User: The target is a BLUF domain-containing protein from Paracoccaceae.

Target sequence: MEHLFTASYRSLARLEHPVDDIAAILTRSQERNRFFGITSLLLFDGRFFLQTIEGPARHVRELLSCIMTDSRHDDVVPFGISDIAERRFPAWQLKLIGPNASAQIAPDLPVMAFTEERLCEVHRSARALARTPVFRTSRRRPGGLI

Starting minibinder sequence: NGEITDEEFKKALIIVFEVMKKARKALANGDEEAFMKVQDLAQAYLDATTKEESEKAKKELLEFLEKIEEAQ

A model of the two together, with the target as the first chain:
């Protein structure tokens, strides 16, 4: 049975048309990731990418190989590479966190420490953000149904 | 054993990081052919599954990179 593996990187984006290019990345990556059993988180703050990918070791290594040489970014710093016992993002073929949310989660992205501790903090914040309800639509009175 | 270890893969990633910085300089100077060749060689190096395959791919990558640096 194949090991689950994780890898992360931080890179400097080299996109000609960021909105359209990001949309194309999302479309292609979700089908590819579903096919290869990859789940992932991608932050884009408008200048830098931070991505964590996870899945079968063979597929993660192959995808990271493509990422390292992709012309759509440079200064690709790989880190956080290890075996894992279980997925961190089992529901996300690719979860994109756009510039506003990325600035909240990882304002240090341009100068990020490439450590497991900092990476785990970013992961927790991204998961928490995905579950936060909109206050105006979810406000309840005290004593009401929760 | 003859298979690439996780630590050997991580070392290859560090080497490819530095190599791609140099390849990007070639691309900025208009040498798309050199950039694409480095991409192919770097991918072959990272995709190697045996120690022998890895060393051969690494040698080919670094020899080509040396040639494009000498042409500058």
């Amino acid at each position: 049975m194949e090991h689950l593996f994780t890898a992360s990187y931080r890179s400097l984006a080299r996109l000609e048309h960021p909105v359209d290019d990001i949309a194309a990345i999302l479309t292609r990556s979700q089908e590819r990731n579903r096919f290869f059993g990859i789940t992932s988180l991608l932050l884009f703050d408008g200048r830098f990418f931070l991505q964590t990918i996870e899945g079968p070791a063979r597929h993660v290594r192959e995808l990271l190989s493509c990422i390292m040489t992709d012309s759509r970014h440079d200064d690709v710093v790989p880190f956080g590479i290890s075996d894992i016992a279980e997925r961190r993002f089992p529901a996300w073929q690719l979860k994109l966190i756009g510039p506003n949310a990325s600035a909240q989660i990882a304002p240090d992205l341009p100068v990020m420490a490439f450590t497991e501790e900092r990476l785990c903090e970013v992961h927790r914040s991204a998961r928490a953000l995905a579950r936060t309800p909109v206050f105006r639509t979810s406000r309840r009175r005290p004593g009401g149904l929760i | 054993n003859g298979e690439i270890t996780d630590e050997e893969f991580k070392k290859a990633l560090i080497i490819v990081f530095e190599v791609m910085k140099k390849a990007r300089k070639a691309l900025a100077n208009g040498d798309e052919e050199a950039f694409m060749k480095v991409q192919d060689l770097a991918q072959a190096y990272l995709d190697a599954t045996t120690k022998e395959e890895s060393e051969k791919a690494k040698k080919e990558l670094l020899e080509f990179l040396e040639k494009i640096e000498e042409a500058q």

Reply: All structures and effects on binding described here are computed predictions, not laboratory measurements.

User: The first trial is F17I, in the binder's first helix, where F17 rests against target D75, V76 and V77. What happens?

Reply: The substitution is predicted to be tolerated. I17 gives up those contacts and meets target P78 instead, which suggests that the aromatic ring is dispensable. The starting design remains the baseline.

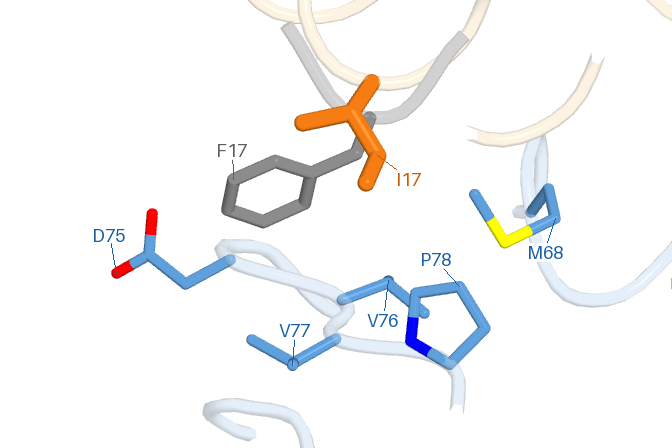
F17I is shown with target M68 and D75 to P78, the old side chain in gray, the new one in orange and the target's residues in blue. Here and below, any dashes link polar atoms that lie close in one sampled model; the discussion ignores those that don't recur across predictions.

User: Also in the first helix, K10 lies against target I81 and hydrogen-bonds to its backbone. How does K10L fare?

Reply: Predicted affinity falls sharply, and the binder has no reliable placement on the target. Leucine cannot donate a side-chain hydrogen bond, so losing that link is a plausible cause. The baseline keeps K10.

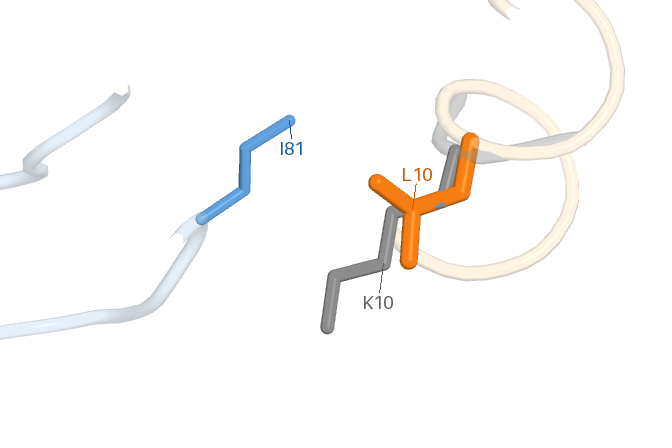
K10L is shown beside target I81.

User: What about I4S, L13A and Q39M together? Binder I4, in a loop, grazes target R61, and L13 sits against target L64, M68 and P78. Q39, in the second helix, touches target T69 and hydrogen-bonds to its backbone.

Reply: The modelled interface deteriorates severely, leaving the binding geometry uncertain. Alanine may leave a gap at position 13, and methionine lacks glutamine's hydrogen-bonding amide, but the three effects cannot be separated. None is kept.

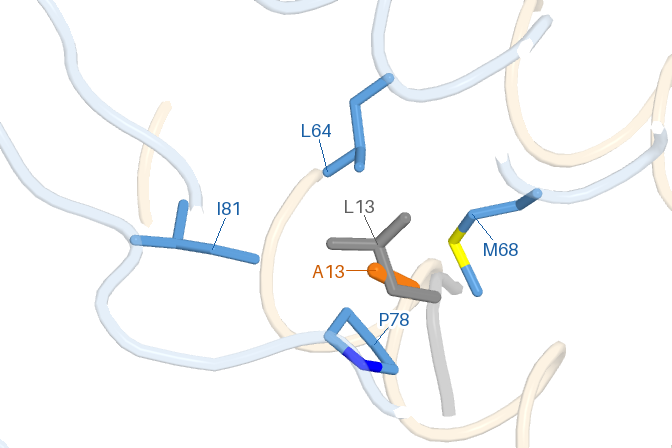
L13A is shown with target L64, M68, P78 and I81.

User: A42, in the binder's second helix, only just reaches target T69. What does A42I do?

Reply: It is predicted to be highly damaging and is dropped. No dependable complex emerges, so the cause is conjecture: a larger, branched side chain may not fit where the helix passes target T69.

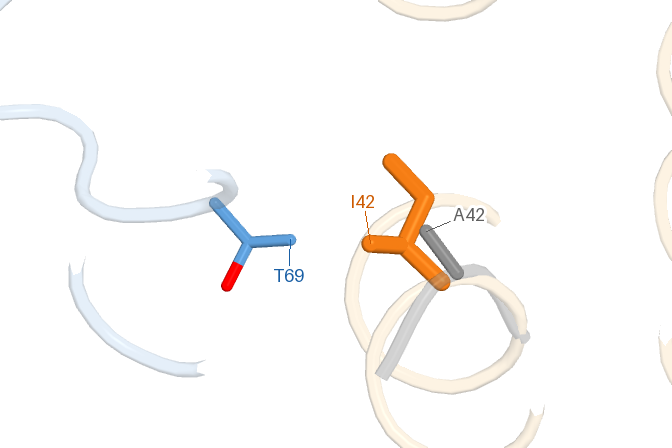
A42I is shown near target T69, with the variant overlaid on the baseline's pose.

User: And L13Y, replacing the leucine that meets target L64, M68 and P78?

Reply: Predicted affinity is far lower, and the binder's position is again unresolved. Tyrosine's rigid ring is probably too bulky for the space among these nonpolar residues. L13 stays.

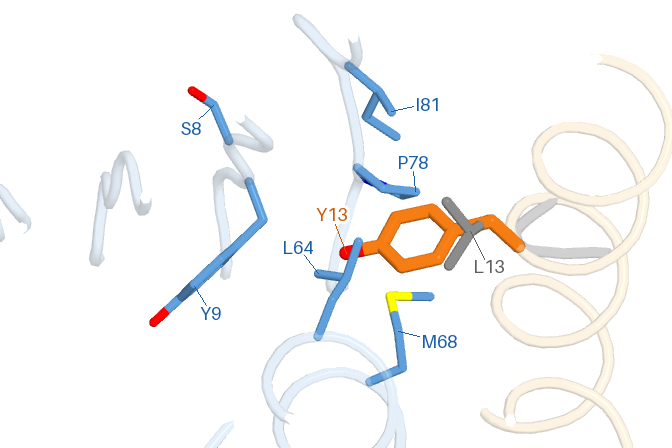
L13Y is shown with nearby target residues including L64, M68, P78 and I81, overlaid on the baseline's pose.

User: Q43, in the second helix, makes only glancing contact with target S65, C66 and T69. How does Q43K compare?

Reply: The modelled interface improves. K43 settles against target C66, although binder Q39 loses its packing against target T69. No new salt bridge appears, so the benefit may come from lysine's long hydrocarbon stem lying along the target helix. Q43K enters the baseline.

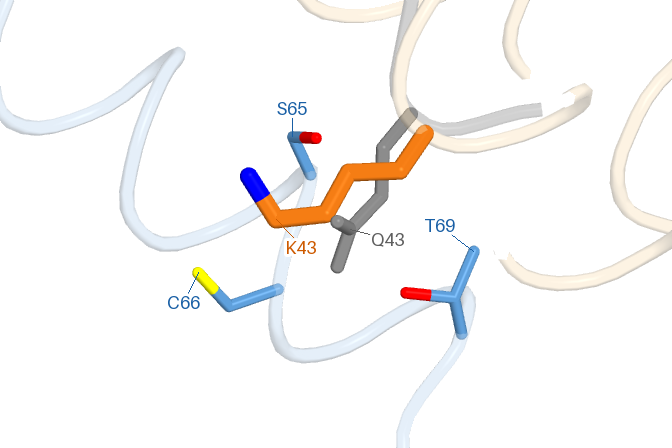
Q43K is shown with target S65, C66 and T69.

User: The next trial combines K10L, K21Y and Q39E. Binder K10 and Q39 hydrogen-bond to the backbone of target I81 and T69 respectively, while K21, in the first helix, brushes target D75. What is the result?

Reply: Predicted affinity drops steeply, so the baseline stands. L10 still touches target I81 and E39 skims target T69 and S71, but both hydrogen bonds are gone. Y21 finds no lasting contact.

Elsewhere, binder F17 leaves target D75, and binder M20 leaves target T69. Binder R24 loses its hydrogen bond to the backbone of target H73 and comes near the similarly charged target R14. Removing hydrogen-bond donors may loosen the whole interface, though K10L is so costly alone in the predictions that the other substitutions cannot be judged.

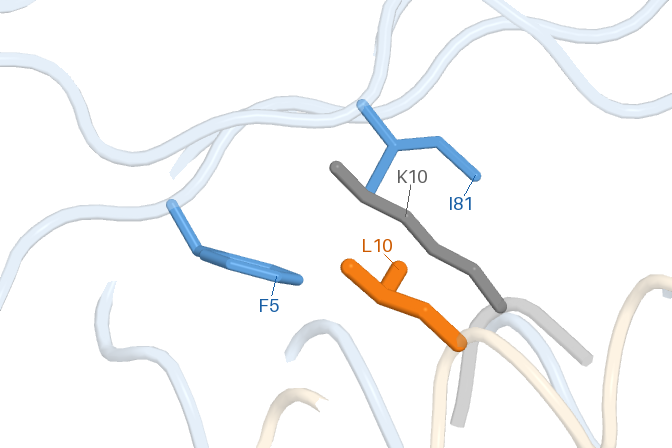
K10L is shown with target F5 and I81.

User: E60 is in the binder's third helix and has no consistent contact with the target. What comes of E60A?

Reply: It is predicted to be advantageous and joins the baseline. A60 makes no consistent contact either, so the contacts do not explain the gain. Alanine favors helices and this substitution removes a negative charge, either of which could act indirectly.

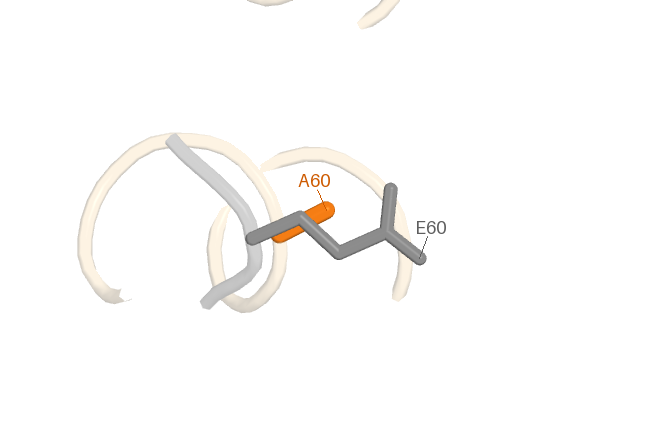
E60A is shown, with no target residue close enough to be drawn.

User: On this baseline, K10 still touches target I81 and bonds to its backbone. What does K10L alone do here?

Reply: Once more, predicted affinity is much lower. L10 keeps the packing against target I81 without the hydrogen bond. Nonpolar contact therefore seems a poor replacement for what lysine's charged tip provides, and K10 is retained.

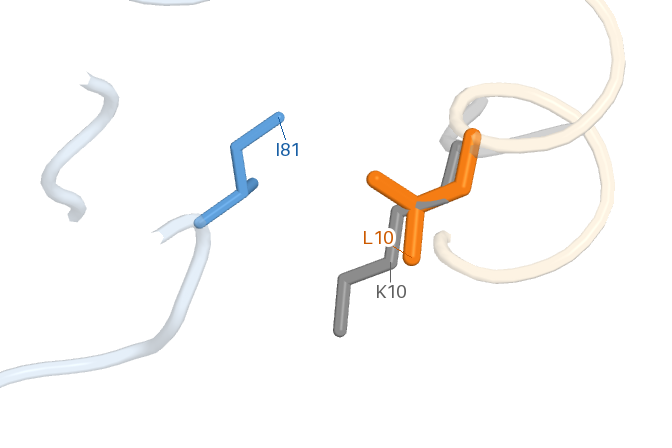
K10L is shown next to target I81.

User: How about F9H, K10L and F35E? In the first helix, F9 lies on target R61 and L64, and K10 bonds to target I81. In the second, F35 rests on target S71.

Reply: The set is predicted to be severely damaging and is discarded, with no trustworthy arrangement of the two proteins. Replacing two phenylalanines with polar residues could weaken packing, but K10L may be enough to account for the result.

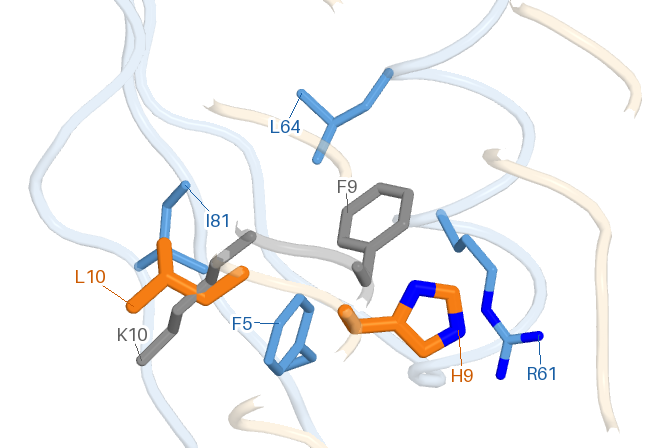
F9H and K10L are shown with target F5, R61, L64 and I81.

User: Binder F17 still lies along target D75, V76 and V77. What is the prediction for F17Q?

Reply: Predicted affinity rises, and Q17 is carried forward. It trades those contacts for one with target P78. Isoleucine makes the same trade without a gain, so the contacts alone do not explain the difference. A flexible polar side chain may be more comfortable at this spot, near the acidic target D75.

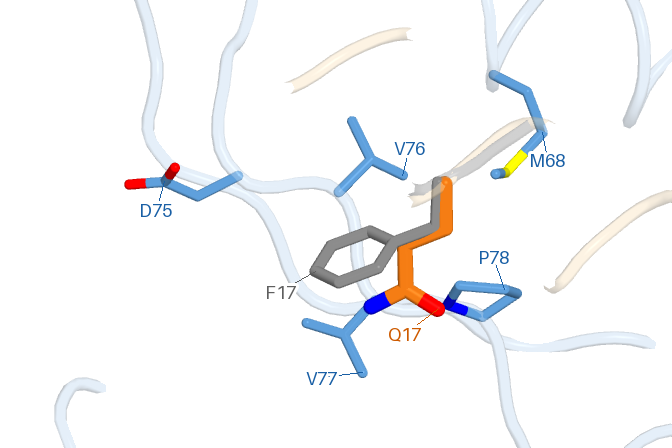
F17Q is shown with target M68, D75, V76, V77 and P78.

User: Now consider L13F, V16L and Q39N. Binder L13 meets target L64, M68 and P78, V16 also touches target M68, and Q39 bonds to the backbone of target T69. How do they fare together?

Reply: The modelled interface deteriorates drastically, and no convincing pose remains. Two enlarged side chains may crowd target M68, while the shorter asparagine may fail to reach target T69. The trial does not isolate any of these effects, and the baseline is unchanged.

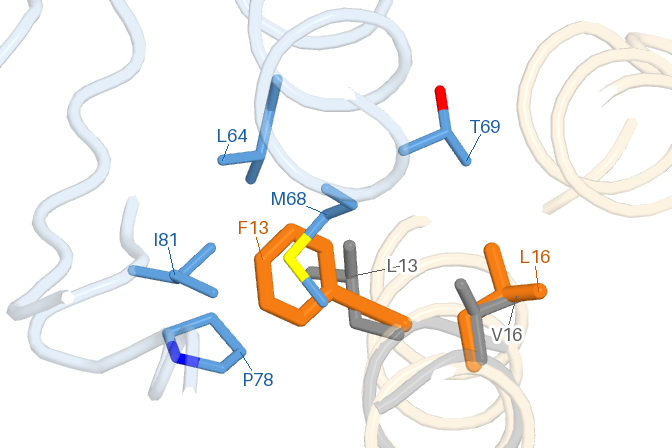
L13F and V16L are shown with target L64, M68, T69, P78 and I81, overlaid on the baseline's pose.

User: What if binder L13, on that same patch of target L64, M68 and P78, undergoes L13N?

Reply: Predicted affinity is about level. N13 keeps only the contact with target P78, while binder F9 gains one with target F5, perhaps compensating. Asparagine is polar but close to leucine in size, so size seems to matter more here than hydrophobicity. With no clear gain, L13 stays.

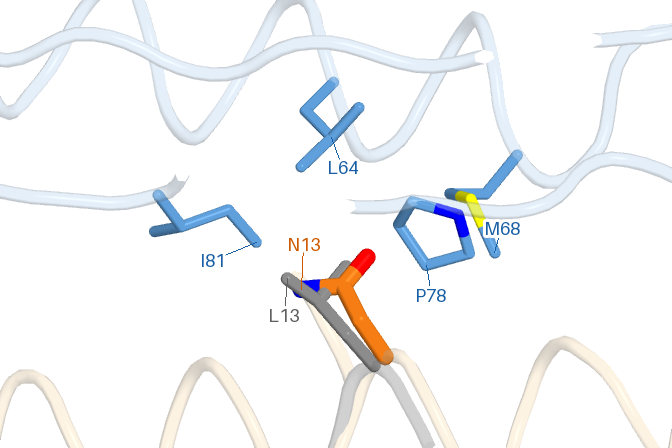
L13N is shown among target L64, M68, P78 and I81.

User: In the current baseline, the backbone of binder loop residue I4 hydrogen-bonds to target R61. Does I4L change anything?

Reply: It is predicted to be tolerated, but is not adopted. L4 has no persistent contact with the target, which suggests that this bond from the loop contributes little.

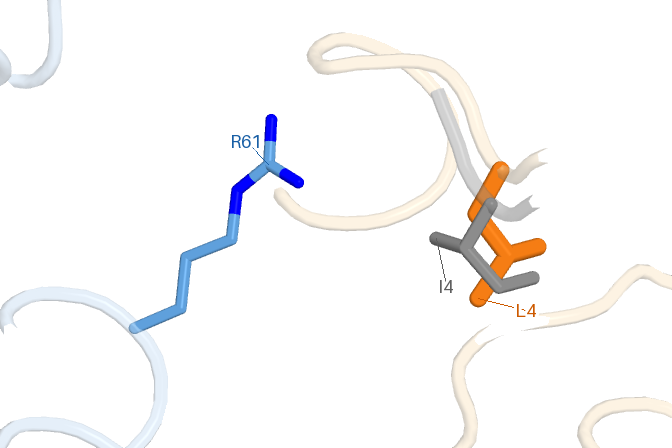
I4L is shown near target R61.

User: Next come D6L, Q17G and D47L. In the first helix, D6 touches target F5, forms a salt bridge with target R61 and sits near the negative target D83, while Q17 touches target P78. In the second, D47 hydrogen-bonds to target S65. What happens?

Reply: Predicted affinity is higher, and all three enter the baseline. L6 keeps the contact with target F5, shedding both the salt bridge and the like-charge pairing. G17 only grazes target M68, and L47 lies against target E62 and S65.

Nearby, binder K21 gains a salt bridge with target D75, binder F9 reaches target F5, and binder K43 reaches target S65. Binder V16 loses its packing on target M68. Replacing aspartates near the acidic target D83 and E62 plausibly relieves repulsion while adding nonpolar surface, but no single substitution can take the credit.

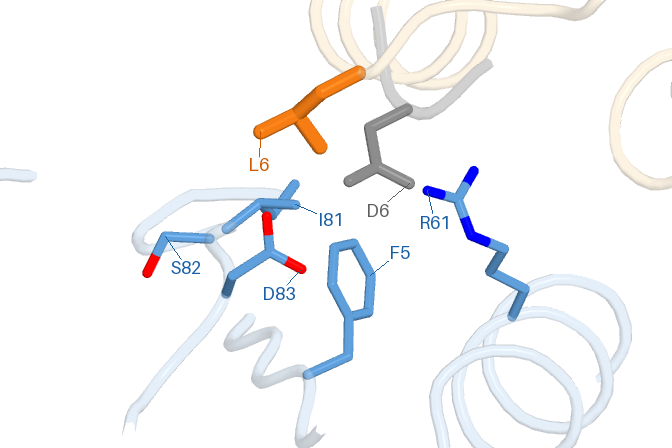
D6L is shown with target F5, R61, I81, S82 and D83.

User: With binder G17 making only that faint contact with target M68, what does G17K do?

Reply: The modelled interface is about as good as before. K17 rests on target V77, but the salt bridge between binder K21 and target D75 disappears, so the two changes may cancel. The baseline keeps G17.

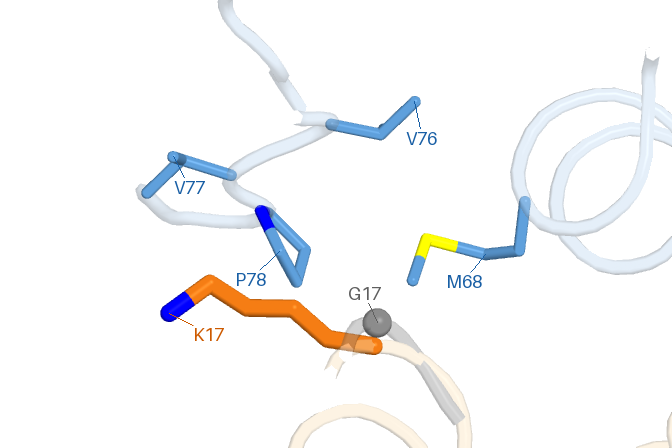
G17K is shown with target M68, V76, V77 and P78.

User: Binder F9 now touches target F5, R61 and L64. What is the effect of F9Y?

Reply: Predicted affinity holds steady. Y9 preserves all three contacts and adds target I81. The shared aromatic ring probably does the work, with the hydroxyl accommodated but offering little. F9 remains.

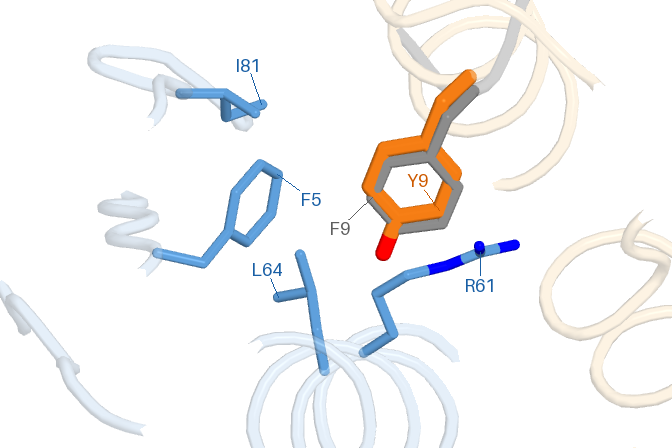
F9Y is shown with target F5, R61, L64 and I81.

User: And L13F by itself, where the leucine contacts target L64, M68 and P78?

Reply: Predicted affinity falls a long way, and the substitution is not kept. F13 retains those contacts and adds target I81, while the backbones of binder L46 and A48 gain hydrogen bonds to target R61. More contacts need not mean a better fit. Given the tyrosine result, the ring probably forces the binder into a less favorable seating.

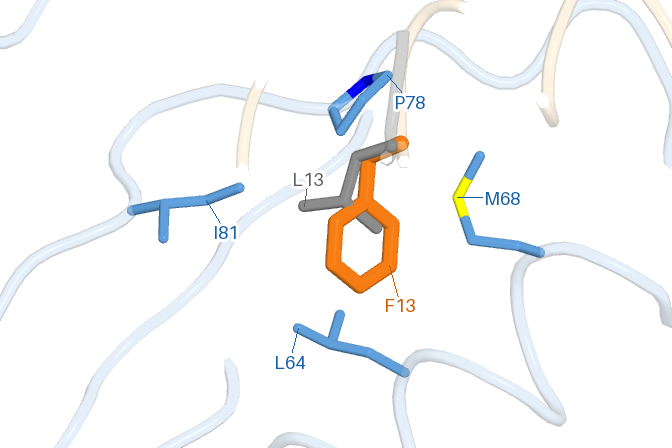
L13F is shown with target L64, M68, P78 and I81.

User: What about V16T, R24K and L47D? Binder V16 lightly touches target M68 and T69, and L47 lies on target E62 and S65. R24, in the first helix, hydrogen-bonds to the backbone of target S71 and H73 and packs against target D74 with a salt bridge, despite being near the positive target R14.

Reply: The combination is predicted to be damaging, so the baseline holds. T16 just reaches target M68, and D47 swaps leucine's packing for a hydrogen bond to target S65. K24 stays against target D74 and near target R14, but loses both hydrogen bonds and the salt bridge. Binder K21 also loses its salt bridge with target D75, and binder K43 leaves target S65 and T69.

Lysine probably cannot match arginine's branched tip, which can engage several partners at once. The restored negative charge at position 47 may also contribute, and the trial cannot apportion the loss.

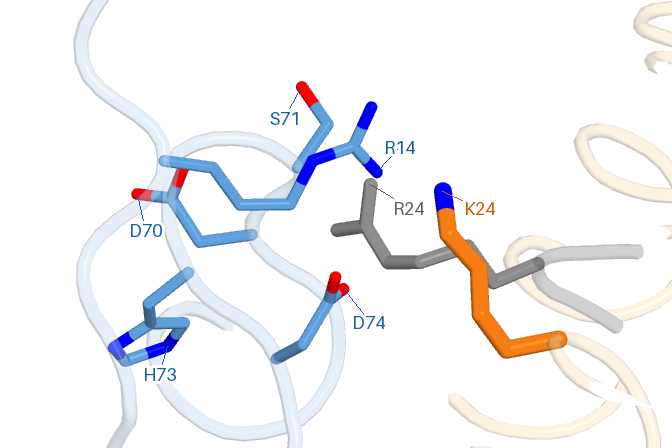
R24K is shown with target R14, D70, S71, H73 and D74.

User: Which design is best overall?

Reply: It is the baseline carrying D6L, F17G, Q43K, D47L and E60A relative to the start. Its predicted affinity is far higher than the starting design's, and its interface is modelled with confidence.

Final sequence: NGEITLEEFKKALIIVGEVMKKARKALANGDEEAFMKVQDLAKAYLLATTKEESEKAKKALLEFLEKIEEAQ

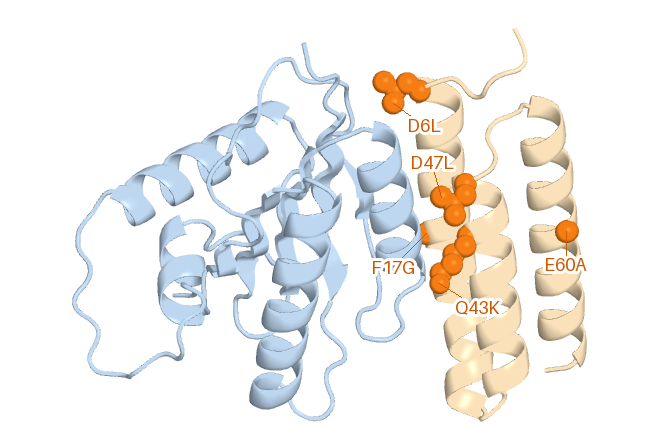
The whole final complex is shown with the target in pale blue, the binder in pale orange and the side chains that differ from the start as orange spheres.

User: What does this target want from a binder?

Reply: The predictions favor two helices that combine closely fitted packing with hydrogen bonds to the target's backbone. On the binder's first helix, they favor K10 bonding to target I81, a leucine-sized residue at 13 facing target L64, M68 and P78, and an aromatic ring at 9 over target F5, R61 and L64. Binder R24 ties together target S71, H73 and D74, and binder K21 pairs with target D75, though neither is tested alone. Position 17 accepts varied side chains and needs no ring.

On the binder's second helix, the predictions favor a small residue at 42 and lysine at 43, along target S65, C66 and T69. Binder F35 on target S71, Q39 on target T69, and L46 on target S65 and M68 complete that face, although their individual contributions are unknown. Leucines at binder positions 6 and 47 are favored over aspartates as part of a group of substitutions, and alanine at 60 is favored away from the interface.

The clearest things to avoid in the binder, according to the predictions, are leucine in place of the hydrogen-bond donor at 10, an aromatic ring at 13, and the added bulk of isoleucine at 42.